# Designing a minibinder against a MerR family regulator

The target was a MerR family transcriptional regulator from Actinomycetes.

Target sequence: MRIGELAARTGVSVRSLRYYEEQQLLAPVRSGSGQRHYPESAVARVRYIQELYSAGLGSKAVLEIMPCVLAGQADPALLEKLIAQRDRIADQVAELTATRDRLDMIIETTRKYTGTGEVCRNPLNTPGHPHESCFPPKEPDTAARMA

Starting minibinder: GPGRRRISRAELERIYREVYPFMEDDFPALYDLIEEDYPAVLSGEGVSEEELEALRRAFPPLSNPNMFRRFIREIRAAAAA

Backbone model:
């Protein structure tokens, strides 16, 4: 198939397919007329390369992975690089999870003091009150203004 | 507006390496693409969301949309400094 058909079948732009070629991730076959053609297997290859880029792996890492996939074996140095990338992603997930968990605590405090008539006492509304992990309550007039 | 400036190649590379730590070897090709076809990205001005999406789709290492959004945010912050 020609590059335009490969782009259409994979959802990857022609420009991206040219970049795959520049990075030695994709190789066309020349026809008798000198035109670029791609075997049917190129579709699966392009889709697999897209998945690796989406995982945050650069062209050098993708190039190192492809022979391992074809052979069904991997070398320890590649494994170390993949673990390092996984660990960086794990750190970002941990940061987002901590942010989510903090918001969940604020939501739970807000739910507890919504419509109950109870007041969350804290240093902002009660002088001398110890530090409070709850989200500061709405300003005294906020519920009245919205009601 | 006042305070916006063109991002140098070195500054762009620093931001890129922070956002895309496993894609260092792809940076020269990215810089060439931006300088030639998307130069407004370097100034942080006048780049539409359509133009940014076109850049993201044109360069495979930028395919992750969350990493790309962070990359553009950091460029804009640097240009506004």
């Amino acid at each position: 198939m020609r590059i335009g058909e490969l782009a259409a079948r994979t959802g990857v732009s022609v420009r991206s397919l040219r970049y795959y070629e520049e990075q030695q991730l994709l190789a066309p076959v020349r026809s008798g007329s000198g035109q670029r053609h791609y075997p049917e297997s190129a579709v699966a290859r392009v889709r697999y390369i897209q998945e690796l880029y989406s995982a945050g792996l650069g062209s050098k890492a993708v190039l190192e992975i492809m022979p391992c996939v074809l052979a069904g074996q991997a070398d320890p140095a590649l494994l170390e690089k993949l673990i390092a990338q996984r660990d960086r992603i794990a750190d970002q997930v941990a940061e987002l999870t901590a942010t989510r968990d903090r918001l969940d605590m604020i939501i739970e405090t807000t739910r507890k003091y919504t419509g109950t008539g109870e007041v969350c006492r804290n240093p902002l509304n009660t002088p001398g009150h110890p530090h409070e992990s709850c989200f500061p309550p709405k300003e005294p007039d906020t519920a009245a203004r919205m009601a | 507006g006042p305070g916006r400036r063109r991002i140098s190649r070195a500054e762009l590379e620093r931001i890129y390496r922070e956002v895309y730590p496993f894609m260092e070897d792809d940076f020269p090709a990215l810089y060439d693409l931006i300088e030639e076809d998307y130069p407004a990205v370097l100034s942080g001005e006048g780049v539409s969301e359509e133009e940014l999406e076109a850049l993201r789709r044109a360069f495979p290492p930028l395919s992750n949309p969350n990493m790309f959004r962070r990359f553009i945010r950091e460029i804009r912050a640097a240009a506004a400094a």

Every structure and binding outcome here came from a computed prediction of the interface, not a measurement.

## Around target Tyr19 and the neighboring loops

The starting sequence served as the working design, the best so far, and the first mutant made from it was D26H+R57L. Binder Asp26 had hydrogen-bonded to target Tyr19 and Ser59, and the backbone of binder Arg57 to target Ser16. The pair seemed to hurt predicted binding badly. The mutant could not be placed reliably on the target. Histidine may have fit poorly where a compact carboxylate accepted hydrogen bonds, though R57L could also have contributed.

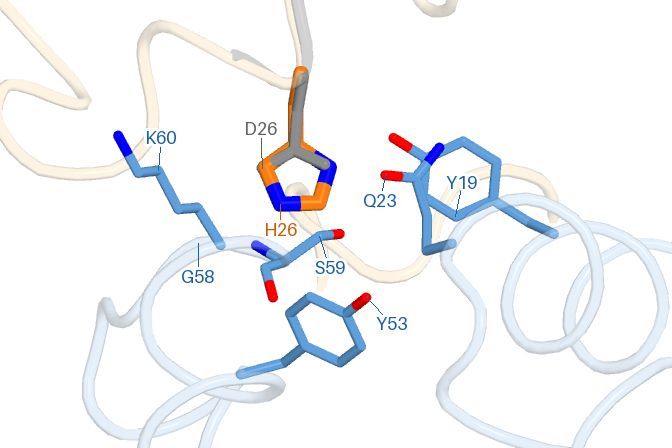
D26H overlaid on the earlier pose near target Tyr19 and Ser59, with the old side chain gray, the new one orange and target residues blue. Here and below, any dashes link polar atoms that lie close in one sampled model; some don't hold up in repeat predictions, and the text doesn't count them.

In A58T+F59V, binder Ala58 had only grazed target Arg15 and Ser16, while binder Phe59 had rested against target Tyr19. The predicted effect on affinity was detrimental, and the binding geometry became uncertain. Valine may have been too short to replace the aromatic ring, and both new side chains branch near the backbone, which could have strained this segment.

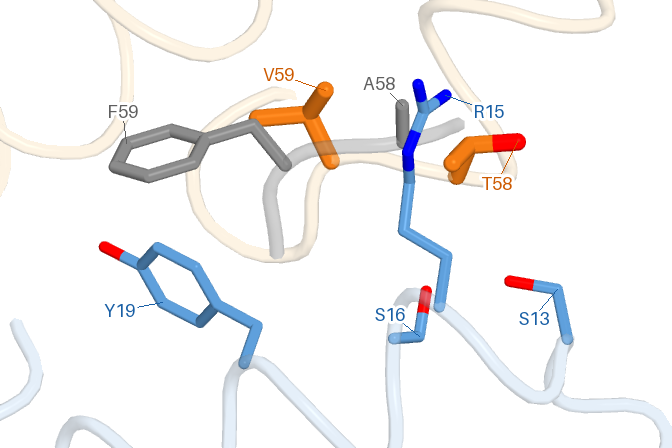
A58T+F59V beside target Ser13, Arg15, Ser16 and Tyr19.

P21Y replaced a binder loop proline that lay against target Arg88. Relative to the working design, it weakened the modelled association, and no trustworthy arrangement emerged. Proline restricts the backbone, so it probably held the loop in shape in a way that tyrosine could not.

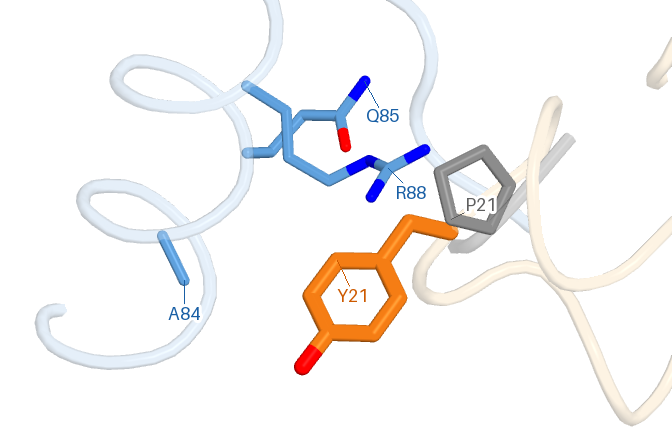
P21Y near target Ala84, Gln85 and Arg88.

M23I+P60M changed binder Met23, which lay along target Gly56, Leu57 and Gly58, and binder Pro60, which nestled among target Ser16, Tyr19, Tyr20 and Tyr53. Predicted binding went down, and the model did not settle on a placement. Proline rings stack well against aromatic faces, so losing Pro60 was a plausible cause, although the substitutions were not separated.

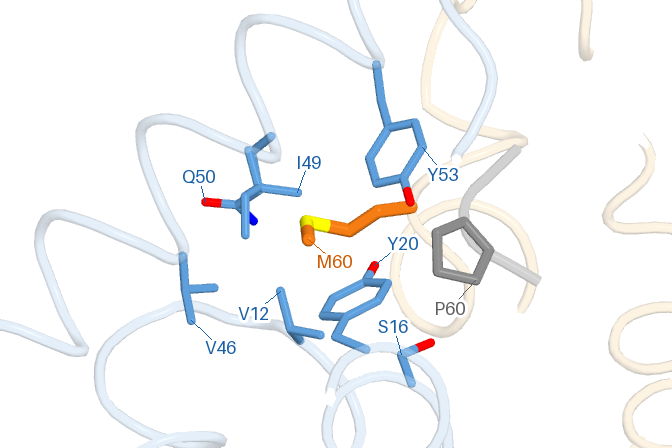
P60M among target Ser16, Tyr20, Gln50 and Tyr53.

M23Q+D26G again altered binder Met23, on the target's Gly56 loop, along with binder Asp26, the partner of target Tyr19 and Ser59. In short, binding was predicted to be worse, with no dependable docking. Glycine cannot make side-chain hydrogen bonds and tends to loosen helices, either of which might have mattered. None of the mutants to this point was kept.

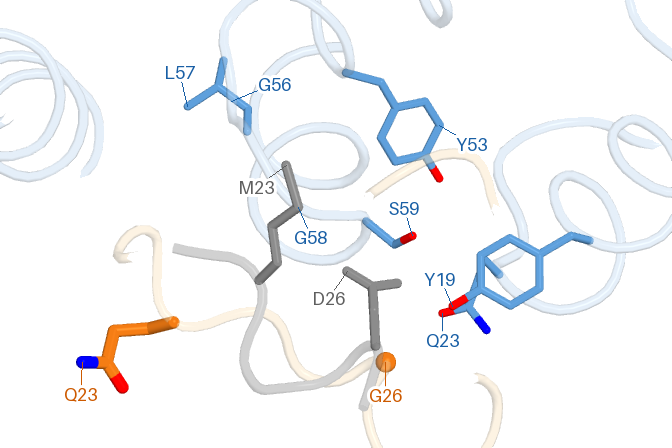
M23Q+D26G overlaid on the earlier pose near target Tyr19, Gly56, Gly58 and Ser59.

## Target Arg15 and the interface edges

D37E+M67Q changed binder Asp37, which formed a salt bridge with target Arg15, and binder Met67, which touched target Gly56. The pair made computed binding essentially no different and was not adopted. Glu37 preserved the salt bridge, suggesting that either acid could reach. Gln67 found no lasting partner, and binder Asn64 lost its hydrogen bond to the backbone of target Ser54, apparently at little net cost.

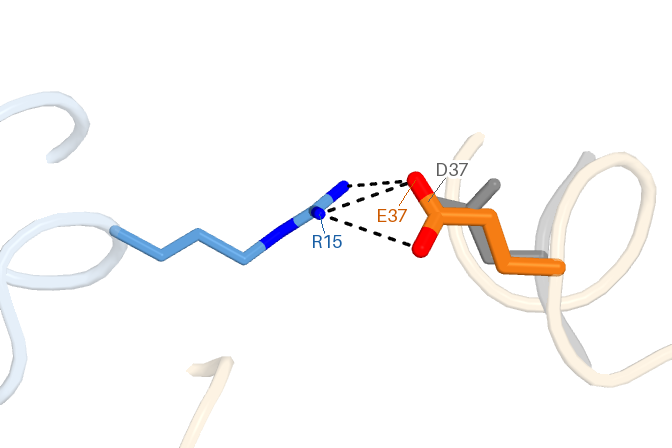
D37E beside target Arg15.

In A58D+E74R, binder Ala58 had been at the fringe of target Arg15 and Ser16, and binder Glu74 had no persistent target contact. The pair seemed to help predicted binding greatly, and this mutant became the working design. Asp58 now leaned against target Arg15, while Arg74 remained unengaged. A negative charge beside that arginine was an appealing explanation, but Arg74 could have helped indirectly, so neither substitution could take sole credit.

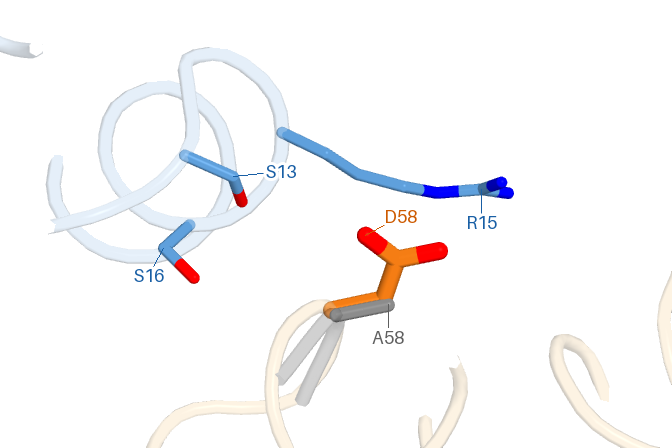
A58D near target Ser13, Arg15 and Ser16.

Y20N+E35R replaced binder Tyr20 and Glu35, neither of which consistently touched the target. The expected effect on affinity was unfavorable, and the mutant was dropped. Asn20 just brushed target Arg88, and Arg35 made no stable contact. Hydrogen bonds appeared from the binder's Val19 backbone to target Arg88 and from binder Asp58 to target Ser13, while the one from binder Ser63 to target Ser54 vanished. These contacts did not clearly explain the decline; the old residues may have supported the binder's own fold.

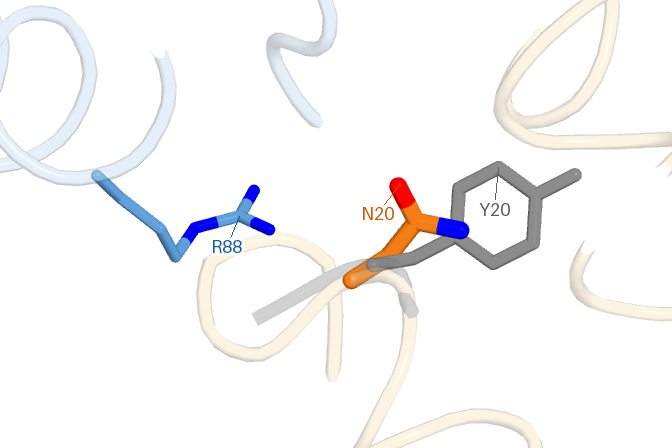
Y20N near target Arg88.

## From the target's Gly56 loop to Gln92

M23R+D58E changed binder Met23, against target Gly56 through Gly58, and lengthened binder Asp58, against target Arg15. Compared with the working design, it greatly weakened the predicted association and was discarded. No credible complex was found. Arginine may have been too bulky and charged for that loop, or glutamate too long for the spot beside Arg15.

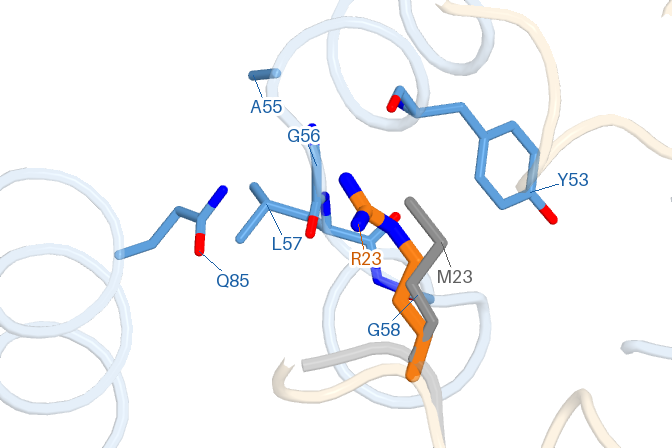
M23R overlaid on the earlier pose near target Gly56, Leu57, Gly58 and Gln85.

F22G removed a binder ring that lay against target Ala84 and Gln85, at a residue whose backbone hydrogen-bonded to that of target Gly58. Predicted binding went up, and the substitution joined the working design. Gly22 only skimmed target Gln85 and Arg88, and the Gly58 bond was gone, as were binder Ser63's bond to target Ser54 and binder Met67's packing on target Gly56. However, the backbones of binder Glu18 and Pro21 gained hydrogen bonds to target Gln92 and Gln85, respectively, and Pro21 also pressed against Gln92. A smaller, more flexible residue probably let the loop settle along this target helix.

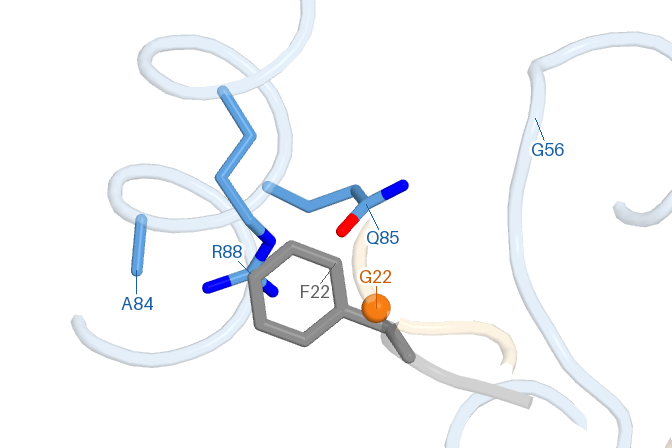
F22G near target Gly56, Ala84, Gln85 and Arg88.

R70W replaced binder Arg70, which had barely reached target Gln92. The prediction amounted to no real change in binding, so arginine stayed. Trp70 did lie against target Gln92 and Leu96, but the added contact may have been too peripheral to matter.

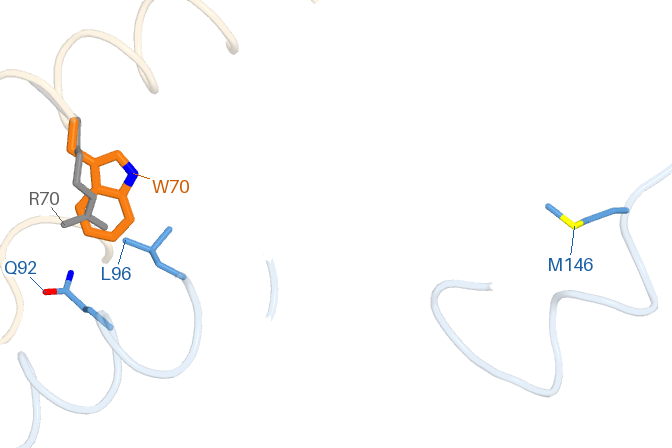
R70W near target Gln92, Leu96 and Met146.

M67I altered binder Met67, by then only lightly touching target Gly56. It left modelled binding about where it was and was not carried forward. Ile67 had no regular target contact. Binder Ser63 gained a hydrogen bond to the backbone of target Ser54 but left target Tyr53, and binder Asn64 lost its bond to that backbone, so the changes may have cancelled out.

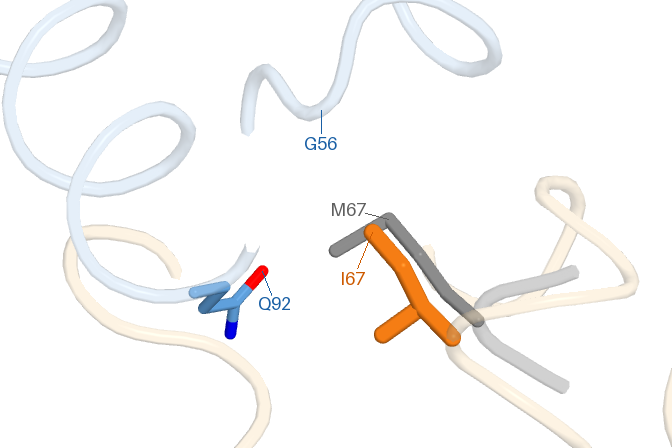
M67I near target Gly56 and Gln92.

## The target's tyrosines and the surrounding rim

D26P+P60M replaced binder Asp26, hydrogen-bonded to target Tyr19 and Ser59, and binder Pro60, seated among the target's tyrosines. The combination appeared to damage predicted binding severely and was rejected. The binder's position could no longer be assigned with confidence. Proline at 26 removed the carboxylate and could have distorted its helix, while methionine at 60 gave up the compact ring. Every mutant that changed either position had fared poorly, though always with a second substitution present.

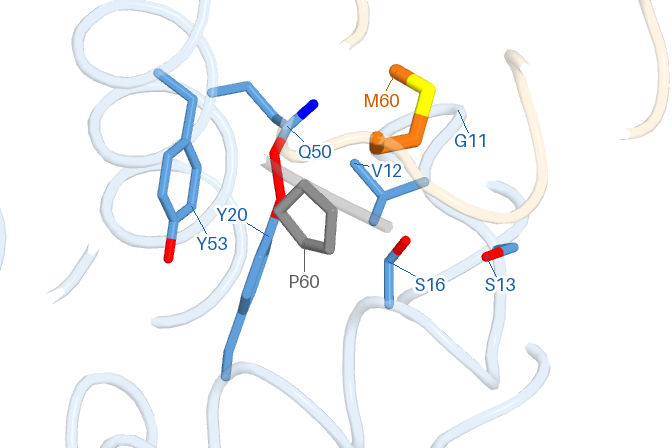
P60M near target Ser16, Tyr20, Gln50 and Tyr53.

M23T+S63I changed binder Met23, spread over target Gly56 through Gly58, and binder Ser63, which touched target Tyr53. The computed effect on affinity was beneficial, and both substitutions entered the working design. Thr23 contacted only target Gly58, Ile63 covered target Tyr53 and Ser54, and binder Met67 returned to target Gly56. Isoleucine probably offered the tyrosine more nonpolar surface, while threonine may have fit where the larger residues tried at 23 did not. Their separate contributions remained unknown.

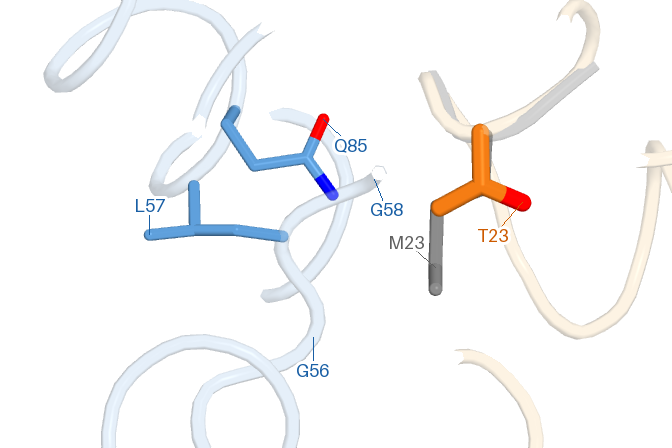
M23T beside target Gly56, Leu57, Gly58 and Gln85.

In P61S+M67E, binder Pro61 had rested on target Tyr19 and Tyr53, and binder Met67 on target Gly56 and Ile89. Against the working design, the predicted association weakened, and the mutant was set aside. Glu67 formed a salt bridge with target Arg88 and a hydrogen bond with target Gln92, but Ser61 scarcely met target Tyr53. Binder Glu18 and Pro21 also lost their backbone bonds to target Gln92 and Gln85. The new interactions apparently did not repay those losses and the missing proline ring.

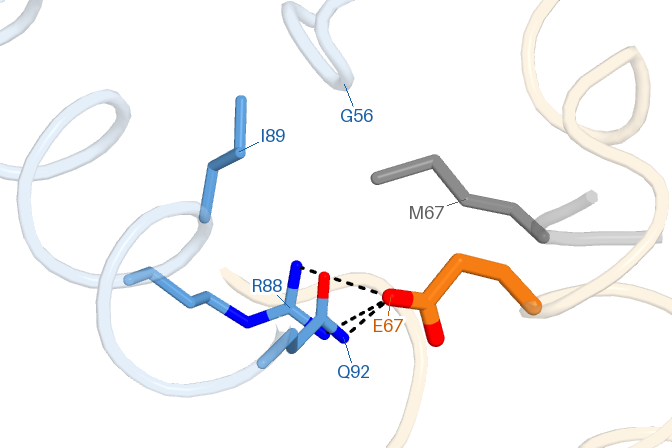
M67E near target Gly56, Arg88, Ile89 and Gln92.

E18Q removed the charge from binder Glu18, whose backbone hydrogen-bonded to target Gln92. Predicted binding stayed put, and glutamate was retained. Gln18 made the same bond, as was reasonable for a contact that did not use the side chain.

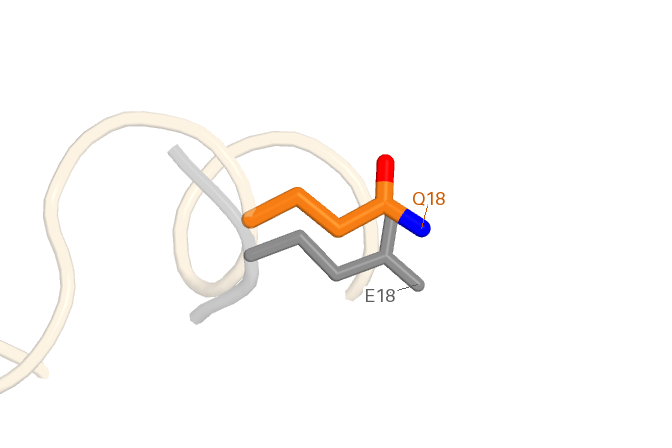
A close-up of E18Q, with no target residue near enough to be drawn.

## The interface as a whole

The best design carried F22G+M23T+A58D+S63I+E74R and was predicted to bind far better than the start, with a confidently modelled interface.

Final minibinder: GPGRRRISRAELERIYREVYPGTEDDFPALYDLIEEDYPAVLSGEGVSEEELEALRRDFPPLINPNMFRRFIRRIRAAAAA

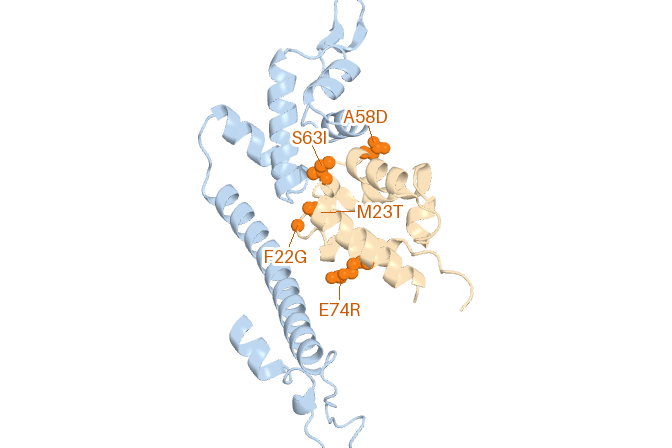
The final complex, with the target pale blue, the binder pale orange and side chains that differ from the start as orange spheres.

The predictions favored a nonpolar binder loop over the target's tyrosines: Phe59 on Tyr19, Pro60 and Pro61 against Tyr19 and Tyr53, and Ile63 on Tyr53 and Ser54. Around it they favored acids, with binder Asp26 hydrogen-bonding to target Tyr19 and Ser59, either acid at binder position 37 pairing with target Arg15, and binder Asp58 beside target Arg15 and Ser13. Much of this evidence came from paired substitutions, including the gain that brought in Asp58 and Arg74 together.

Toward target Gly58, Gln85 and Gln92, the predictions favored binder Pro21 followed by small residues, Gly22 and Thr23, with the backbone supplying hydrogen bonds. Binder positions 18, 67 and 70 tolerated some change without benefit. The changes to avoid, on this computed evidence, were replacing the prolines at 21, 60 or 61, removing Asp26 or Phe59, putting a long polar residue at 23, and trading established packing for new polar contacts at the rim.